# Minibinder design against a Nocardioides dehydratase

The target was a dehydratase from unclassified Nocardioides.

Target sequence: MIAADLAPGAVLSLECPTITRTALALYAGASGDHNPVHIDIDACRAVGIDDVFAHGMLSMAYLGRLLTDSFPQQSVRSFEVRFTAITPVNASPTCHATVTDVEDGHAHLDLSVQLPDGTETLRGRAVVSLP

Starting binder sequence: GLPENDPAVRARFNDDDTITAEVDPSVRGIVVILAPDSPVSLLGQTVTILQDGNTFTIRLPEALRDEDRIVALVDRRGEVIARAAAVR

All structures and outcomes described here were computed rather than measured, and remain plausible but untested predictions.

## Trial 1

Replacing P with K at position 36 and P with W at position 39 left predicted binding about unchanged. In this binder loop, P39 had rested against target H38 and F53, whereas W39 lay against target P36. Binder position 36 only grazed the target either way, so the loop apparently traded comparable contacts. The starting design remained the parent sequence, the best so far and the basis for the next trial.

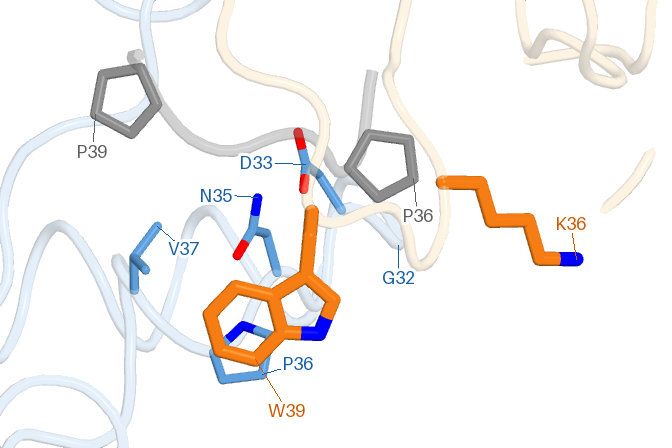
P to K at position 36 and P to W at position 39 near target N35 and P36, with the old binder overlaid on the new pose (old side chains gray, new orange, target blue). Only one of the repeated predictions is pictured each time, with dashes for its possible hydrogen bonds; some don't hold up in repeat predictions, and the text doesn't count them.

## Trial 2

V to R at position 71 was predicted to be tolerated, without benefit, and was not kept. Neither side chain held a steady target contact. The binder shifted, bringing its L34 and L42 against target M57, while its I30 and V32 lost packing on the target helix at A61, G64 and R65.

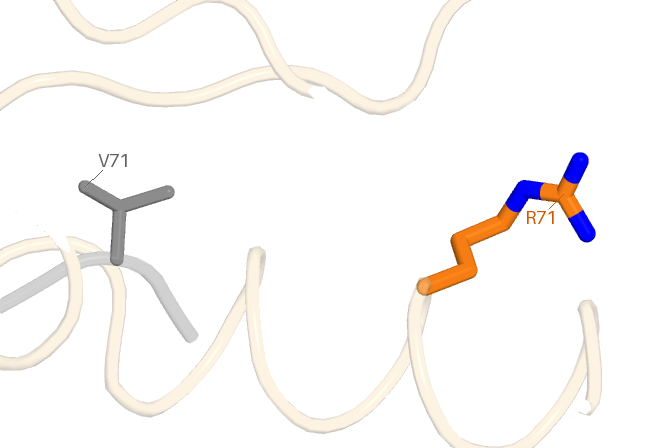
V to R at position 71, with the old binder overlaid on the new pose.

## Trial 3

L to K at position 42 and R to E at position 83 were expected to reduce affinity greatly and were dropped. Binder L42 had packed against target F83, and binder R83 had hydrogen-bonded to the backbone of target A30. The variant could not be placed reliably. A charge in a hydrophobic patch, the loss of a hydrogen-bond donor, or both may have been responsible.

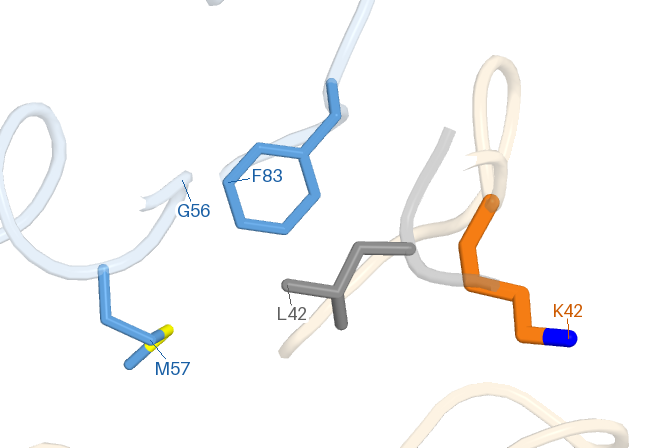
L to K at position 42, beside target G56, M57 and F83.

## Trial 4

G to V at position 44 with L to A at position 50 was predicted to be severely damaging, so the parent sequence stood. Binder G44 had paired with the backbone of target F83, and binder L50 had covered target S78. No convincing binding mode emerged, perhaps because both ends of the binder's pairing strand were disturbed.

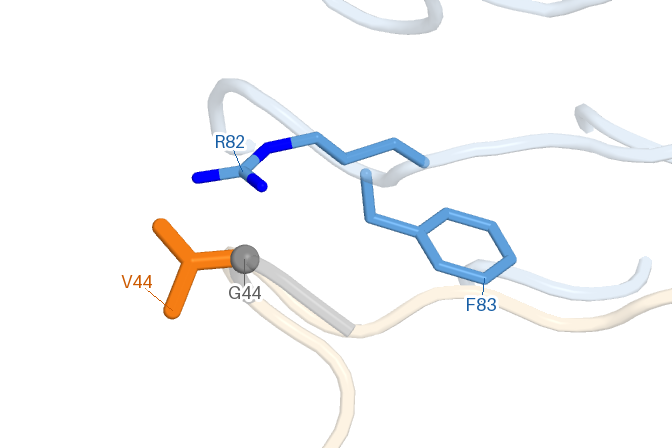
G to V at position 44, near target R82 and F83.

## Trial 5

I to V at position 30 and R to L at position 76 were computed to be roughly neutral and were not retained. Binder V30 still met target G64 and R65, exchanging T68 for A61. Binder R76 had formed a salt bridge with target D69, whereas L76 lay against target Y62 and R65. The new packing may have offset the lost charge pair.

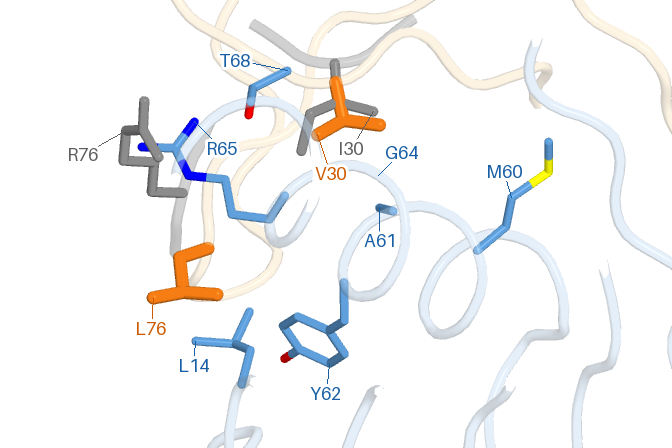
I to V at position 30 and R to L at position 76, along target A61, Y62, G64 and R65.

## Trial 6

R to N at position 77 was predicted to strengthen binding and entered the parent sequence. On a binder loop, R77 had brushed target Y62 and R65, while N77 brushed only Y62. No new contact explained the gain, but removing a positive charge near target R65 plausibly eased repulsion.

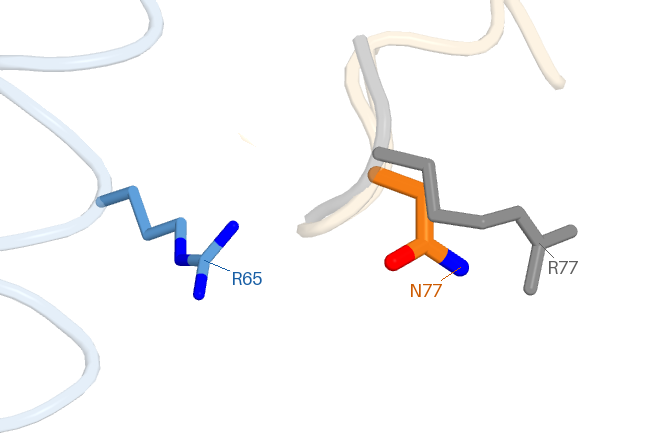
R to N at position 77, next to target R65.

## Trial 7

Predicted binding was sharply reduced by L to Q at position 50 with R to M at position 83, and neither was kept. Binder L50 had packed on target S78, which the polar Q50 only skimmed. Binder R83 had donated a hydrogen bond to the backbone of target S31, which methionine's side chain could not do. Either loss may have mattered.

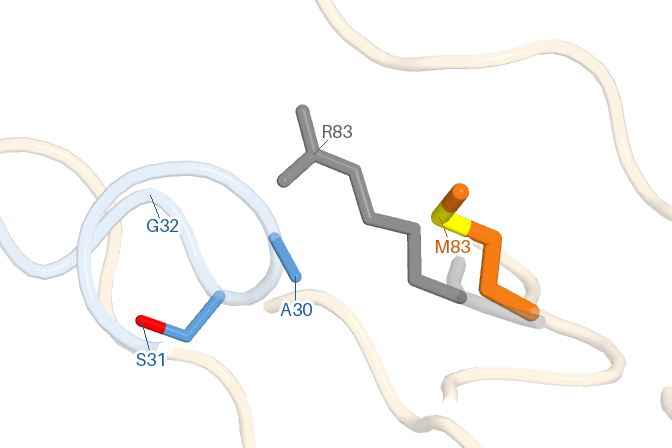
R to M at position 83, near target A30, S31 and G32.

## Trial 8

I to F at position 30 and V to L at position 80 were computed to be unfavorable and were discarded. Binder F30 reached target T68 and F79 but gave up R65. Binder L80 lost the contacts that valine had made with target A30 and S31. The larger side chains may have fitted these helical surfaces less well.

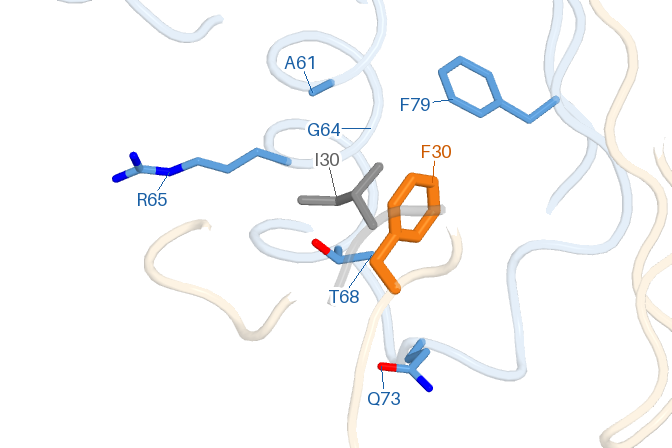
I to F at position 30, among target G64, R65, T68 and F79.

## Trial 9

G to L at position 44 was predicted to weaken binding, so glycine stayed. Both residues made backbone hydrogen bonds to target R82 and F83, leaving the result unexplained by contacts. Glycine may have allowed a backbone shape that other residues adopt less easily, which would also fit trial 4.

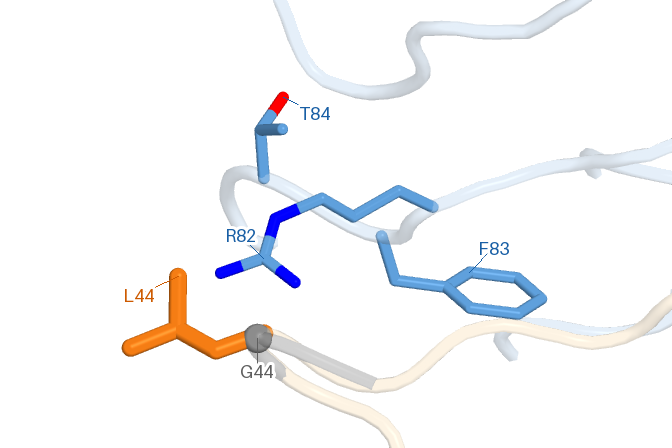
G to L at position 44, beside target R82, F83 and T84.

## Trial 10

L to A at position 42 with L to R at position 50 was expected to reduce affinity substantially and was not carried forward. Binder L42 had nestled against target G56 and F83, whereas A42 scarcely reached F83. Binder R50 preserved the contact with target S78, suggesting that the shortened side chain at 42 was the likelier cause.

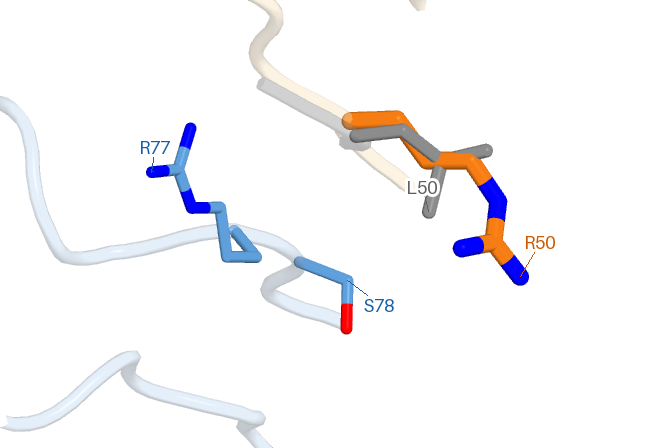
L to R at position 50, alongside target R77 and S78.

## Trial 11

R to Q at position 28 and V to R at position 47 were predicted to be highly damaging and were dropped. Binder position 28 remained marginal, near target Q73. Binder V47 had sat among target M57, M60 and F83, and R47 kept the backbone pairing but lost M57. Burying a charge among these nonpolar side chains was probably costly.

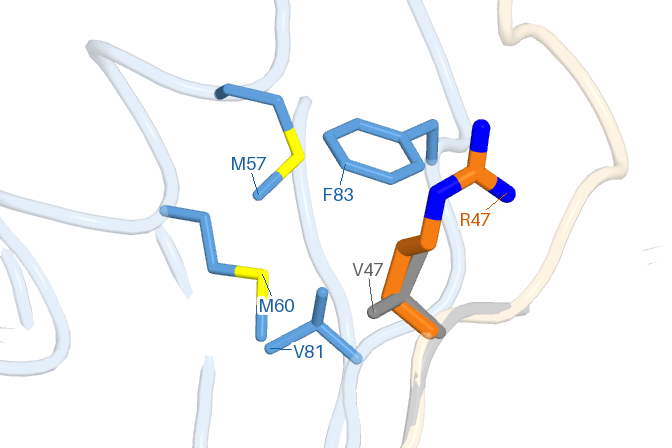
V to R at position 47, among target M57, M60, V81 and F83.

## Trial 12

L to A at position 42, this time alone, was predicted to weaken binding greatly, and leucine was retained. Packing against target G56 and F83 again dwindled to a glancing contact with F83. This replacement could therefore account for trial 10 by itself, presumably because a methyl group could not fill the hydrophobic space.

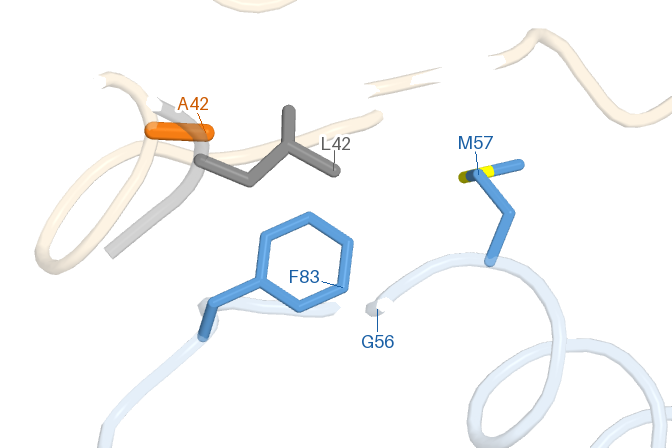
L to A at position 42, facing target G56, M57 and F83.

## Trial 13

With I to M at position 30 and D to E at position 37, predicted binding was reduced, and the parent sequence stood. Like phenylalanine earlier, binder M30 exchanged target R65 for T68 and F79. Binder D37 had been close to the like-charged target D33, while E37 made a backbone hydrogen bond to target N35. These seemingly harmless changes did not explain the decline.

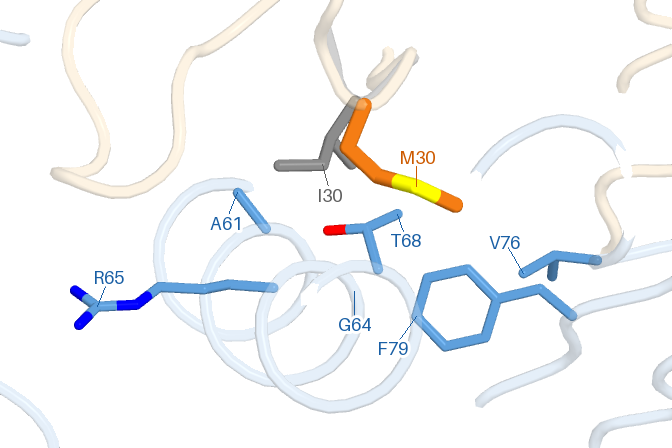
I to M at position 30, near target G64, R65, T68 and F79.

## Trial 14

I to Q at position 30 and V to L at position 47 were expected to enhance affinity, and both joined the parent sequence. Binder position 30 moved from target G64 and R65 to A61 and F79. Binder L47 lost target F83 but kept M57, M60 and the backbone pairing with V81. Elsewhere, binder V27 and N77 gained backbone hydrogen bonds to target Q73 and Y62, respectively. Leucine plausibly suited the flexible, nonpolar methionines, although neither replacement was tested alone.

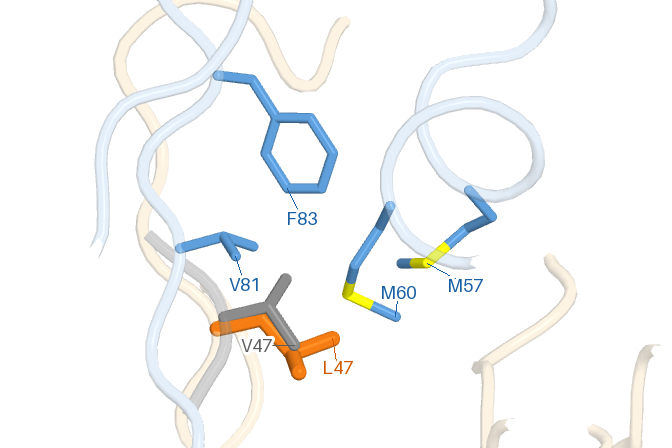
V to L at position 47, beside target M57, M60, V81 and F83.

## Trial 15

I to V at position 49 with D to F at position 75 was computed to be unfavorable and was set aside. Binder V49 preserved the backbone pairing with target F79. Binder D75 had lacked a steady contact, whereas F75 met target Y27, L58 and A61. However, binder V27 and R28 lost hydrogen bonds to the target, so accommodating the ring may have cost more than it returned.

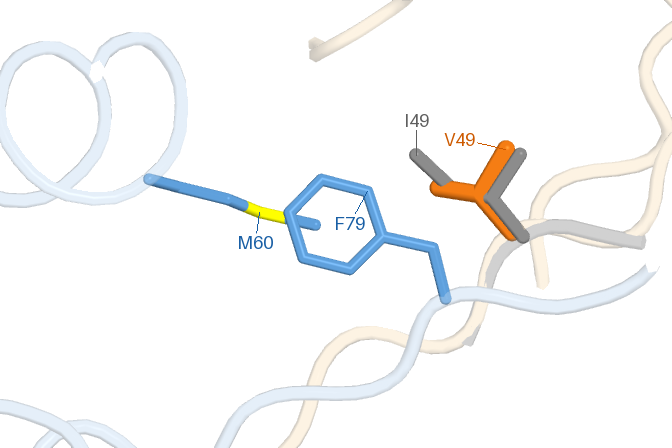
I to V at position 49, near target M60 and F79.

## Trial 16

I to V at position 49, now with V to R at position 71, was predicted to be advantageous and gave the new parent sequence. Binder V49 again paired with target F79. Unlike V71, binder R71 lay against target G32 and hydrogen-bonded to its backbone. Binder V31 gained packing on target G64, and binder I33 on target M57 and M60, while binder residues 27 to 29 lost hydrogen bonds. Since the same arginine had been neutral in trial 2, any benefit from it probably depended on the surrounding sequence.

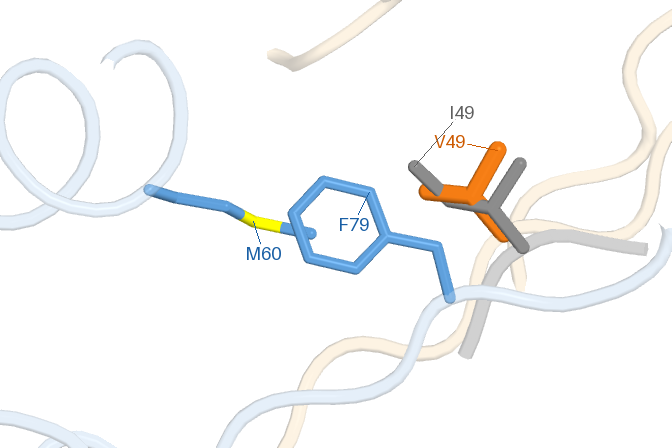
I to V at position 49, with target M60 and F79.

## Trial 17

V to P at position 80 left predicted binding essentially unchanged and was not adopted. Both residues touched target Y27, A30 and S31, suggesting that either compact, nonpolar side chain suited this surface.

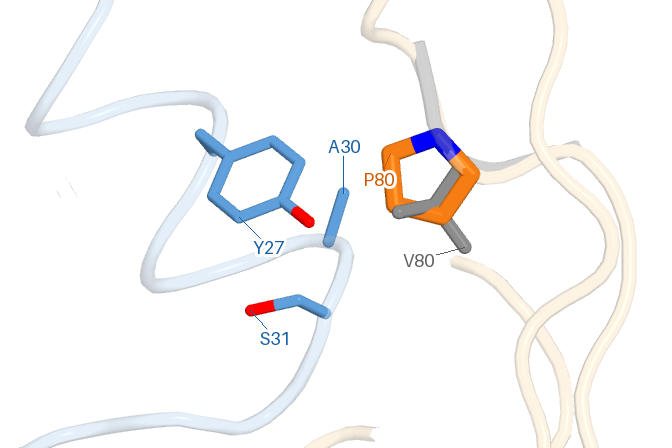
V to P at position 80, against target Y27, A30 and S31.

## Trial 18

L to S at position 50 and N to F at position 54 were computed to be strongly unfavorable and were discarded. Binder L50 had covered target S78, and binder N54 had hydrogen-bonded to target Q74. The variant had no dependable placement. Serine's small size and phenylalanine's lack of a polar group were both possible causes.

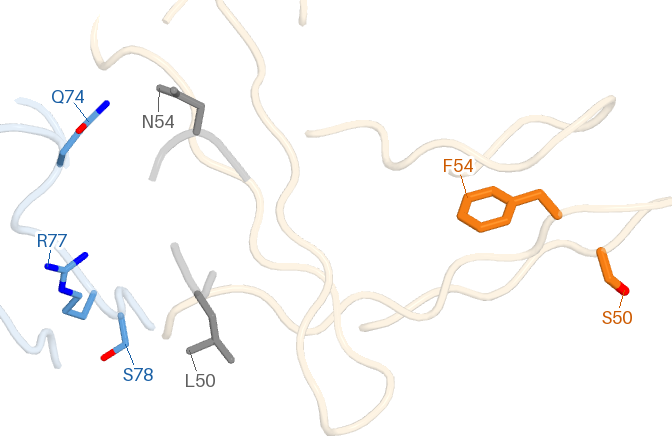
L to S at position 50 and N to F at position 54, overlaid on the earlier pose near target Q74, R77 and S78.

## Final design and target preferences

The best design came from trial 16, with predicted binding greatly improved over the start. It carried I to Q at position 30, V to L at position 47, I to V at position 49, V to R at position 71 and R to N at position 77.

Final binder sequence: GLPENDPAVRARFNDDDTITAEVDPSVRGQVVILAPDSPVSLLGQTLTVLQDGNTFTIRLPEALRDEDRIRALVDRNGEVIARAAAVR

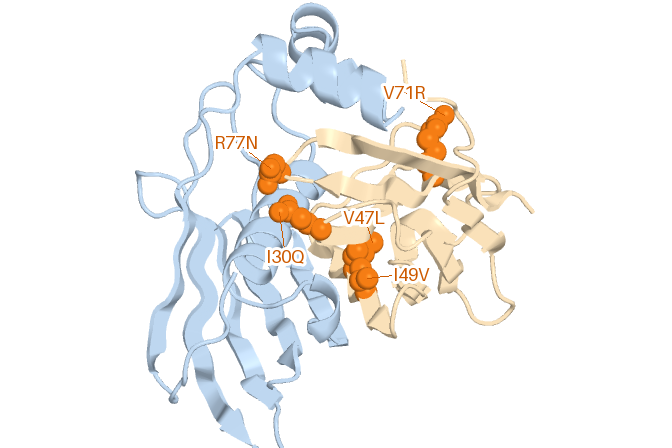
The final complex, with the target pale blue, the binder pale orange and side chains that differ from the start as orange spheres.

The predictions favored a binder strand, residues 44 to 51, paired backbone to backbone with target R77, F79, V81 and F83. Beside it, the target patch of M57, M60 and F83 preferred sizeable nonpolar side chains, supplied by binder L42 and L47. Single replacements supported leucine at binder position 42, glycine at 44, and neutral asparagine over arginine at 77, near target R65.

Evidence from paired replacements was less certain. It favored binder Q30, which finally hydrogen-bonded to target T68, and binder L50 over target S78. It also favored arginines at binder positions 71 and 83, donating hydrogen bonds to the target backbone around G29 to G32. Compact valine or proline suited binder position 80.

The predictions argued against shrinking binder L42 or replacing G44 with a bulky residue. More tentatively, they disfavored charges at binder positions 42 and 47, the loss of L50 or R83, phenylalanine or methionine at 30, and added bulk at 75 or 80.